The target is a capsid protein from Lactobacillales.

Target sequence: MDINERLCDVINAIPNLPQECKIGYLLSEDSFQLFSIPGGRTISEDYAGNKDKELIFEVGIRTQDQEMADKLLWLVANLIEDLEELESNDNSFVFQSIEITGTPFVSEQDTRGYSVYALNFKVNIIQLSGGKINE

Starting minibinder sequence: NEQDEEDEERFEELMERFDERREILIEEVGVLPSQLERLRQRIEESRGNIEEIEEWFEDFEEQFEETLEDYERRNQ

Structure prediction before any mutation:
């Protein structure tokens, strides 16, 4: 299922994005990362085996530049609030909705002046049953 | 009962594997410990849903391997 890649792509398509988003973990230098969070669930399953799923994601930013981090968070939050479609490249899912699930948070500065800024959101999809469709 | 014991054993195995990867990510790559601790807390909160956490863990394992490969390439 290619949802992580599709989310990262739409984030990186934001006009005037000051830093590229990658899929992965926050590292020891400036980073802007998208990653999946445990706690998703299957809401229902249809007769064809397609699953209505809730997935949880976080966008994290590690930086010394609070102004840049605030801009990135604002741009990502606006993207999430406005996103109406997200198309799988391999027909593995159908997008239903996306929603910010918590207030952005900030960690304390470390000894090098870096802070972490994070935003959690959830995505509802239909996970397709591997191409088997019953009418 | 037997199903509850099997689920608990599956979860304990996943947590042990997570903890092993967590130590590698911190020590070898320099991933923030607090980020990985937040992930650990989310895994613990998902204890009652072993099949969903196992699916998430497959993605985590793949990302772990890619992270190590990327780190090694950047440090040649």
């Amino acid at each position: 299922m290619d949802i992580n890649e599709r989310l990262c792509d739409v984030i990186n398509a934001i006009p005037n994005l000051p830093q590229e988003c990658k899929i992965g973990y926050l590292l020891s230098e400036d980073s802007f990362q998208l990653f999946s969070i445990p706690g998703g669930r299957t809401i229902s399953e249809d007769y064809a085996g397609n699953k209505d799923k809730e997935l949880i994601f976080e966008v994290g930013i590690r930086t010394q530049d609070q102004e840049m981090a605030d801009k990135l968070l604002w741009l990502v939050a606006n993207l999430i609030e406005d996103l109406e479609e997200l198309e799988s490249n391999d027909n593995s899912f159908v997008f239903q909705s996306i929603e910010i699930t918590g207030t952005p948070f900030v960690s304390e500065q470390d000894t090098r002046g870096y802070s972490v800024y994070a935003l959690n959101f959830k995505v509802n999809i239909i996970q397709l049953s591997g191409g088997k469709i019953n009418e | 009962n037997e199903q509850d014991e099997e689920d608990e054993e599956r979860f304990e195995e996943l947590m042990e594997r997570f903890d092993e990867r967590r130590e590698i990510l911190i020590e070898e790559v320099g991933v923030l410990p607090s980020q990985l601790e937040r992930l650990r807390q989310r895994i613990e909160e998902s204890r009652g849903n072993i099949e969903e956490i196992e699916e998430w863990f497959e993605d985590f394992e793949e990302q772990f391997e890619e992270t190590l490969e990327d780190y090694e390439r950047r440090n040649q």

All structures and effects here come from computed predictions and comparisons between them, not from measurements.

## Step 1: Positions 56 and 67

Change: Trp56→Ser and Thr67→Val in the binder. Predicted effect on its hold on the target: looser.

In the binder's third helix, Trp56 hydrogen-bonds to target Ser36 and lies across Ser36, Ile37 and Pro38. Serine keeps only Pro38 and adds a bond to the target's Gly39 backbone, probably poor compensation for a broad ring. Val67 also loses threonine's contact with target Tyr25, so either mutation may contribute. The starting design remains the parent sequence.

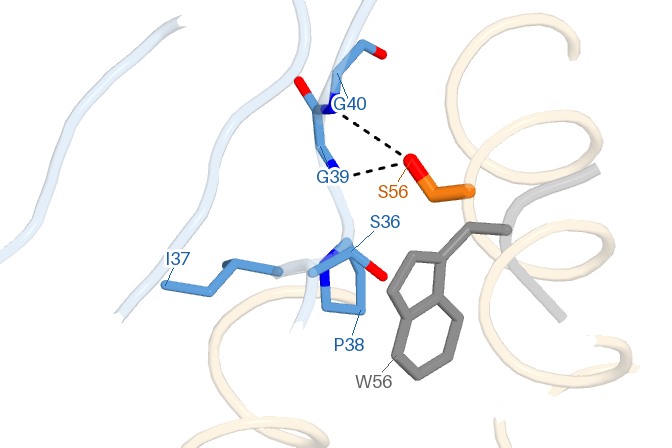
Trp56→Ser beside target Ser36 to Gly40, with the old side chain gray, the new one orange and target residues blue. In every panel, a dashed line is a polar contact in that particular model; a bond that most other predictions lack is treated as absent in the text.

## Step 2: Positions 39 and 53

Here's my read on Leu39→Arg with Ile53→Val: probably a large loss in predicted affinity.

Leu39, in the binder's second helix, rests against target Phe35. Arginine also reaches target Tyr25 and Pro38, but may pay for placing a charge among these largely nonpolar rings. Meanwhile, the shorter Val53 gives up isoleucine's contact with Pro38. Neither mutation is kept.

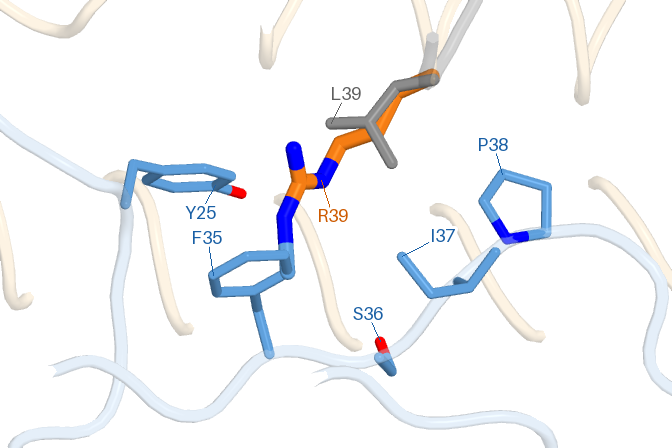
Leu39→Arg with target Tyr25, Phe35 and Pro38.

## Step 3: Positions 52 and 66

When Glu52→Asp and Glu66→Arg are applied, contact with the target is expected to strengthen.

Asp52 preserves glutamate's contacts with target Arg41 and Thr42 and adds a hydrogen bond to the Thr42 backbone. Farther along the third helix, Glu66 has no steady partner, whereas arginine grazes the target's oppositely charged Glu5. Binder Glu55 also gains a salt bridge to target Lys51. Either mutation could be responsible, and both enter the parent sequence.

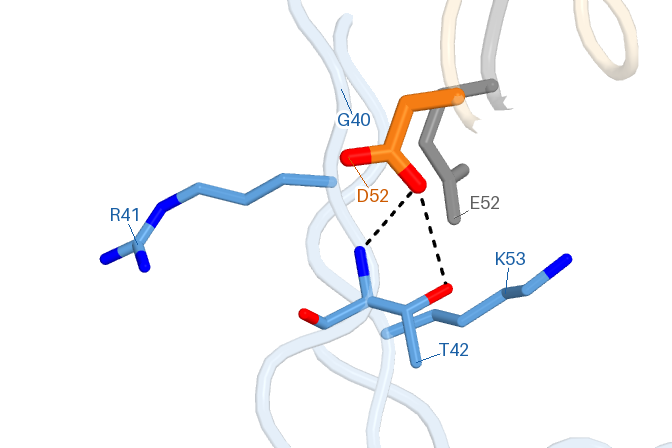
Glu52→Asp with target Gly40, Arg41, Thr42 and Lys53.

## Step 4: Positions 42 and 52

Change: Arg42→Phe and Asp52→Ile. Effect on the binder's modelled hold: much looser.

Phenylalanine retains Arg42's packing against target Ile37 and Pro38 but not its hydrogen bond to Asn120. Isoleucine stays near target Arg41 but loses Asp52's bonds to Thr42. Nonpolar side chains cannot replace these bonds, which may explain the loss. The parent sequence stands.

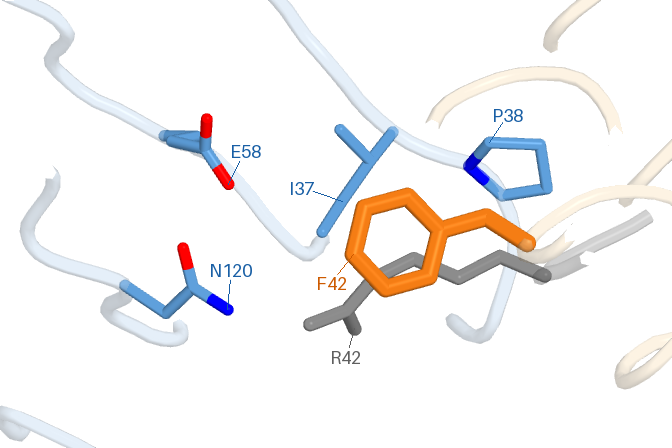
Arg42→Phe with target Ile37, Pro38 and Asn120.

## Step 5: Positions 42 and 63

My read on Arg42→Ala with Gln63→Arg: probably no real difference in predicted affinity.

Ala42 still touches target Pro38 but lets go of Ile37 and Asn120. Arg63 trades glutamine's contact with target Tyr25 for one with Asn4 and a salt bridge to Glu5. The effects may cancel, or both may be small. Neither mutation is carried forward.

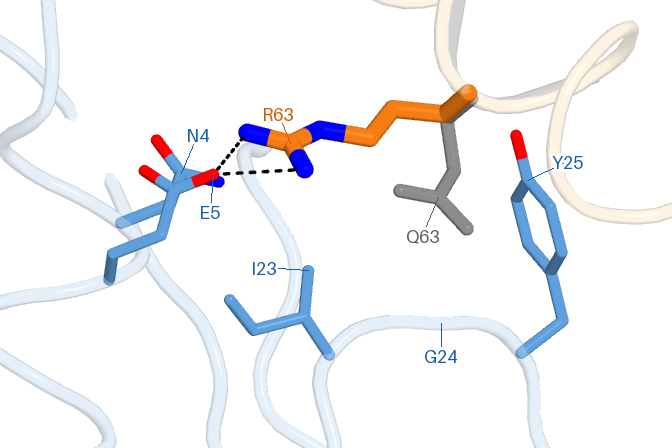
Gln63→Arg with target Asn4, Glu5, Ile23 and Tyr25.

## Step 6: Positions 46 and 49

With Ser46→Asn and Asn49→Arg applied, the modelled interaction should strengthen.

Asn46 gives up serine's hydrogen bond to the target's Gly39 backbone. However, binder loop position 49, previously without a steady partner, now bonds to the backbones of Gly39 and Gly40. Arginine's reach and multiple donors suit the accessible backbone of a glycine loop, making it a plausible source of the gain, though it is not tested alone. Both mutations join the parent sequence.

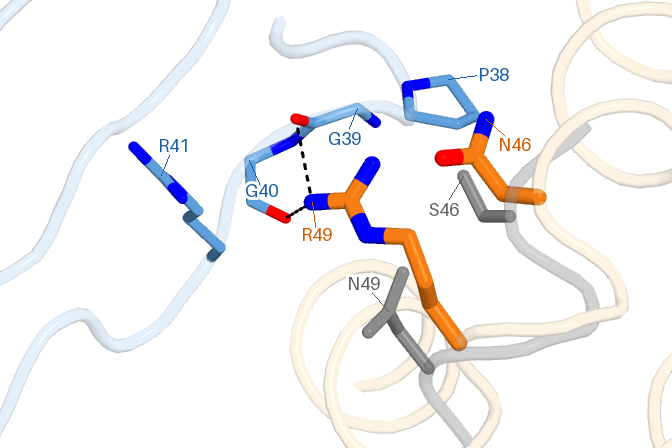
Asn49→Arg and Ser46→Asn with target Pro38 to Arg41.

## Step 7: Positions 31 and 52

Change: Val31→Met and Asp52→Gln. Expected effect on the binder's grip: far looser.

In the parent sequence, loop residue Val31 touches target Tyr25, and Asp52 bonds to the target's Thr42 backbone. The variant cannot be placed reliably on the target, so there are no new contacts to explain the result. It is set aside.

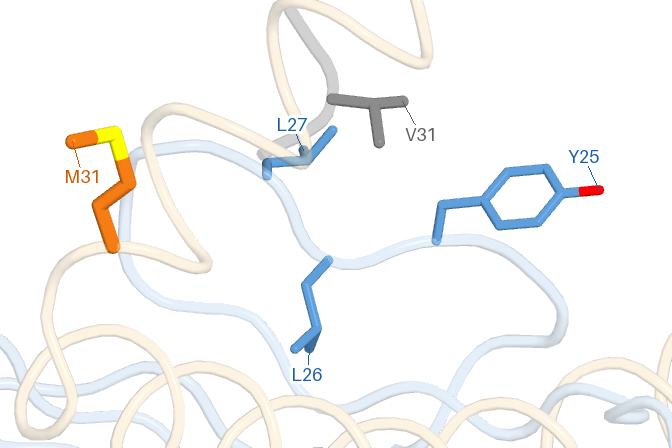
Val31→Met, overlaid on the parent's pose, with target Tyr25, Leu26 and Leu27.

## Step 8: Positions 52 and 55

I read Asp52→Gln with Glu55→Tyr as a probable large loss in computed affinity.

Again, no dependable binding arrangement emerges. The parent's Glu55 bonds to target Thr42 and pairs with Lys53, while its Asp52 sits against target Arg41. Removing both acids beside this basic patch could be costly. Gln52 is a shared suspect with the previous step, and the parent sequence stays unchanged.

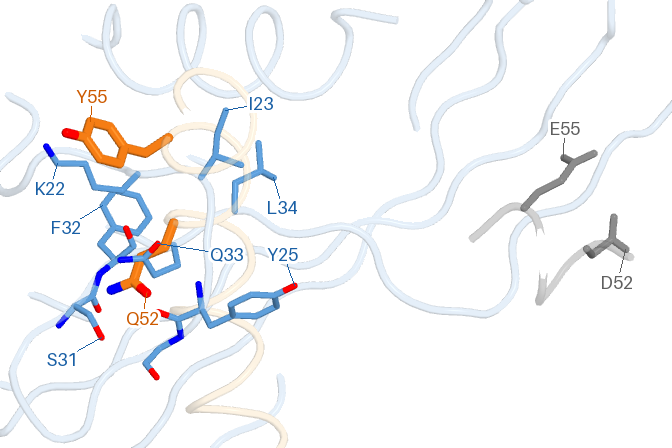
Glu55→Tyr and Asp52→Gln, overlaid on the parent's pose, with target residues including Lys22, Ile23, Tyr25 and Phe32.

## Step 9: Positions 32 and 56

When Leu32→Ala and Trp56→Met are applied, predicted binding weakens sharply.

Ala32 keeps the backbone bond to target Leu26 but loses leucine's packing against Leu26 and Arg62. Met56 touches target Pro38 and Gly39 without tryptophan's bonds to Ser36. The binder shifts, and its Arg49 loses the target's glycine loop. The result fits a need for Trp56, without isolating it. Both mutations are dropped.

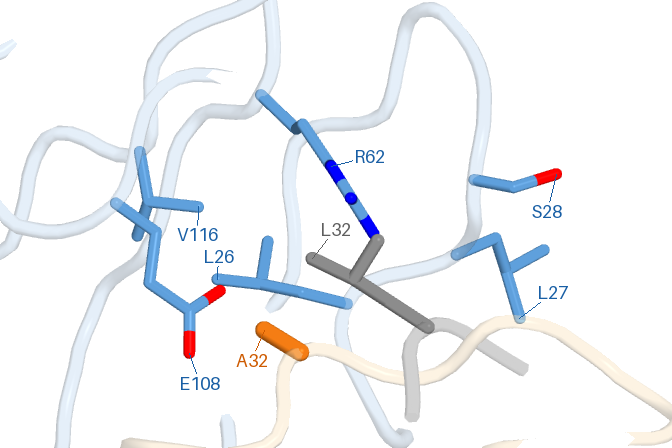
Leu32→Ala with target Leu26, Ser28 and Arg62.

## Step 10: Positions 39 and 66

Change: Leu39→Met and Arg66→Met. Effect on the predicted hold: neither tighter nor looser.

Leu39 now contacts target Ile37, whereas methionine meets Tyr25, Phe35 and Pro38. Met66 exchanges a salt bridge with target Glu5 for contact with Ile23. Met39 has the same partners as Arg39 in step 2, hinting that this patch accepts a nonpolar chain more readily than a charge. The parent sequence is retained.

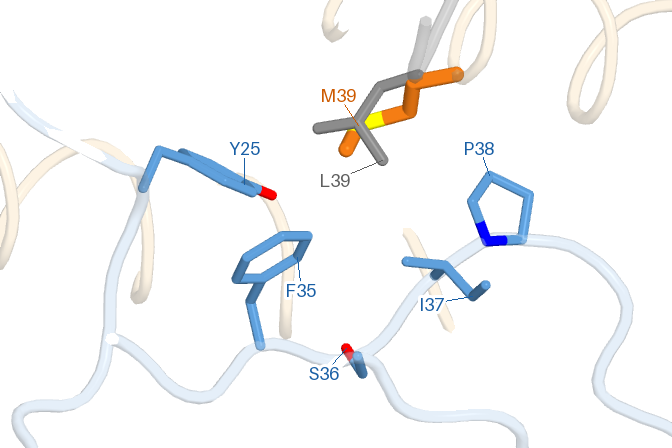
Leu39→Met with target Tyr25, Phe35, Ile37 and Pro38.

## Step 11: Positions 42 and 52

Here's my read on Arg42→Ile with Asp52→His: probably a loss in modelled affinity.

Ile42 keeps target Pro38 but loses Ile37. His52 remains against target Arg41 without the bond to the Thr42 backbone. Since even alanine is tolerated at binder position 42 in step 5, losing aspartate seems the likelier cause. Neither mutation is adopted.

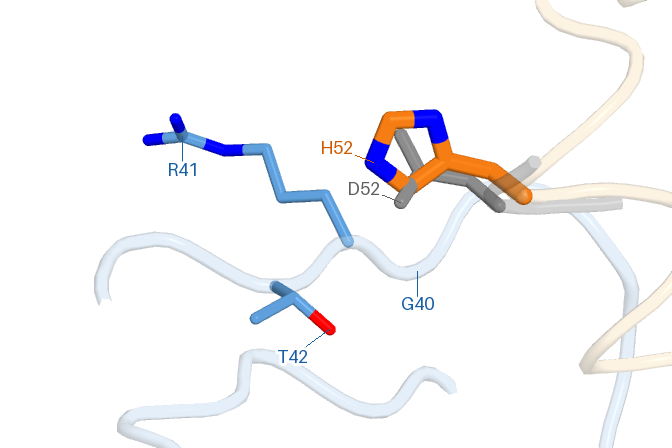
Asp52→His with target Gly40, Arg41 and Thr42.

## Step 12: Positions 25 and 42

With Leu25→Ile and Arg42→Glu, binding is expected to persist essentially unchanged.

In the binder's first helix, Ile25 only brushes target Tyr25, where leucine sits more closely. Glu42 keeps arginine's contacts with target Ile37 and Pro38 despite the reversed charge, suggesting that these depend on the side chain's carbon stem. The parent sequence stays.

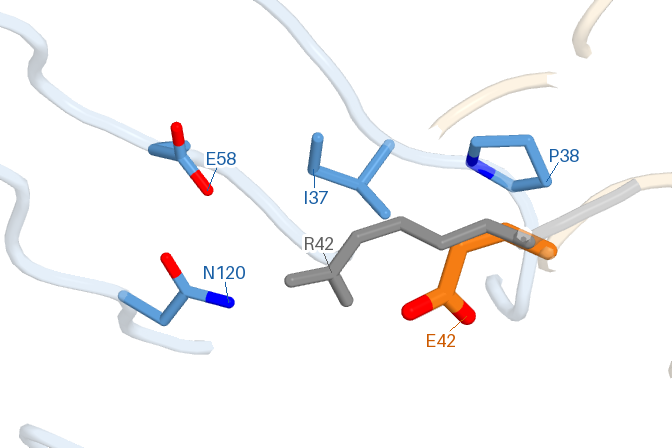
Arg42→Glu with target Ile37, Pro38 and Glu58.

## Step 13: Positions 23 and 35

Change: Glu23→Lys and Gln35→Leu. Computed effect on the binder's hold: tighter.

Leu35 forfeits glutamine's hydrogen bond to the target's Leu26 backbone but still nestles among Tyr25, Leu26 and Phe35. A hydrophobic side chain probably suits these neighbours better, and binder Leu39 gains contact with Tyr25 too. Binder position 23 has no steady target contact before or after, though an indirect effect of its charge remains possible. Both mutations enter the parent sequence.

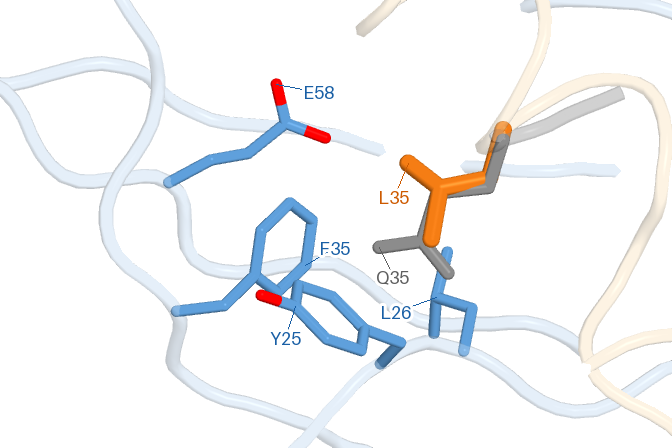
Gln35→Leu with target Tyr25, Leu26 and Phe35.

## Step 14: Positions 36 and 55

My read on Leu36→Met with Glu55→Asp: probably no real change in predicted affinity.

Met36 reaches target Tyr25, whereas leucine has no steady contact. The shorter Asp55 loses the hydrogen bond to target Thr42 but preserves the salt bridge to Lys53, perhaps the more important interaction. Neither mutation is kept.

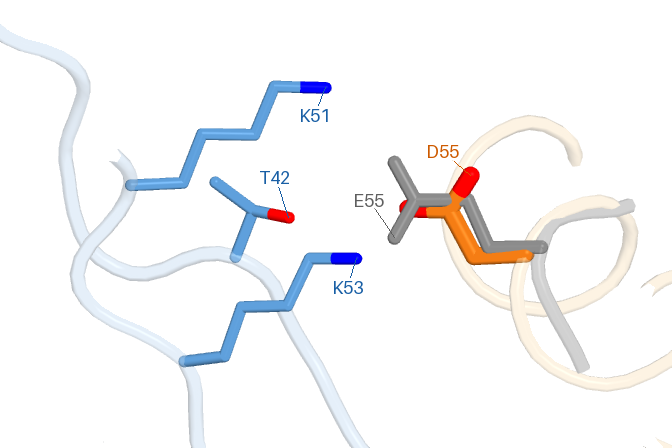
Glu55→Asp with target Thr42, Lys51 and Lys53.

## Step 15: Positions 32 and 55

When Leu32→Asp and Glu55→Asp are applied, modelled binding should stay about the same.

Asp55 again holds target Lys53. Asp32 touches target Val116 but loses leucine's contacts with Leu26, Ser28 and Arg62, including the backbone bond. New hydrogen bonds from binder Gly30 and Asp59 to target Arg62 and Ser36, respectively, may compensate. Leu32 thus looks replaceable, although it stays in the parent sequence.

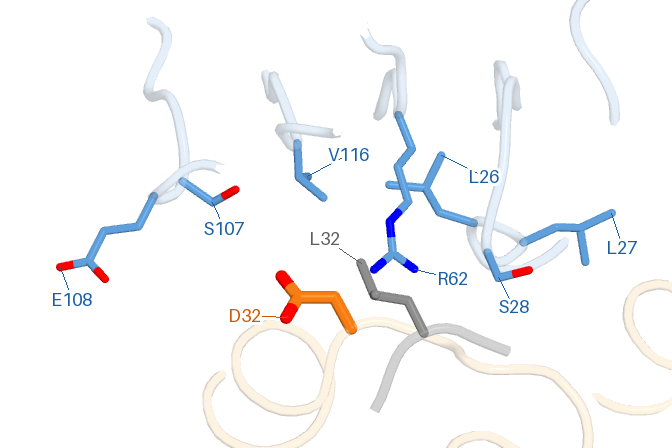
Leu32→Asp with target Leu26, Ser28, Arg62 and Val116.

## Step 16: Positions 31 and 32

Change: Val31→Tyr and Leu32→His. Predicted effect on the binder's hold: much looser.

Tyr31 leaves target Tyr25 for Leu26 and Leu27, while His32 swaps all of leucine's contacts for target Asp110. The binder loop loses its backbone pairing with target Leu26 and Ser28, but that also happens in step 15 without a net penalty. Extra bulk at position 31, shared with step 7, may therefore matter more. Both mutations are discarded.

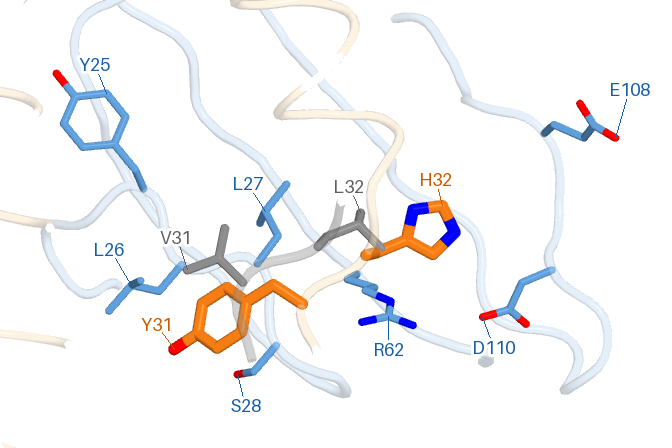
Leu32→His and Val31→Tyr with target Tyr25 to Ser28 and Asp110.

## What this target wants

The best design is the parent sequence from step 13, predicted to bind far better than the start and with a confidently modelled interface. It carries Glu23→Lys, Gln35→Leu, Ser46→Asn, Asn49→Arg, Glu52→Asp and Glu66→Arg.

Final sequence: NEQDEEDEERFEELMERFDERRKILIEEVGVLPSLLERLRQRIEENRGRIEDIEEWFEDFEEQFERTLEDYERRNQ

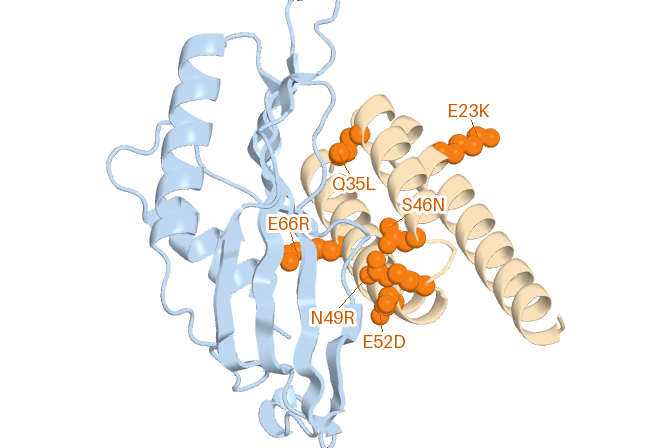
The final complex, with the target pale blue, the binder pale orange and side chains that differ from the start as orange spheres.

Because the mutations come in pairs, preferences at single positions are inferences. Over the target's Tyr25, Leu26 and Phe35, the predictions favor nonpolar binder side chains: compact Val31, Leu35, and leucine or methionine at 39. Along target Ser36 to Pro38, they favor binder Trp56, which combines broad packing with hydrogen bonding.

Farther along, the favored contacts are polar: binder Arg49 for the target's Gly39 and Gly40 backbones, Asp52 for target Arg41 and Thr42, and either acid at 55 for target Lys53. Binder positions 32, 42, 63 and 66 each tolerate at least one quite different side chain.

The predictions argue against shrinking the binder's Trp56, removing its acids at 52 and 55, enlarging Val31, or placing a positive charge at 39.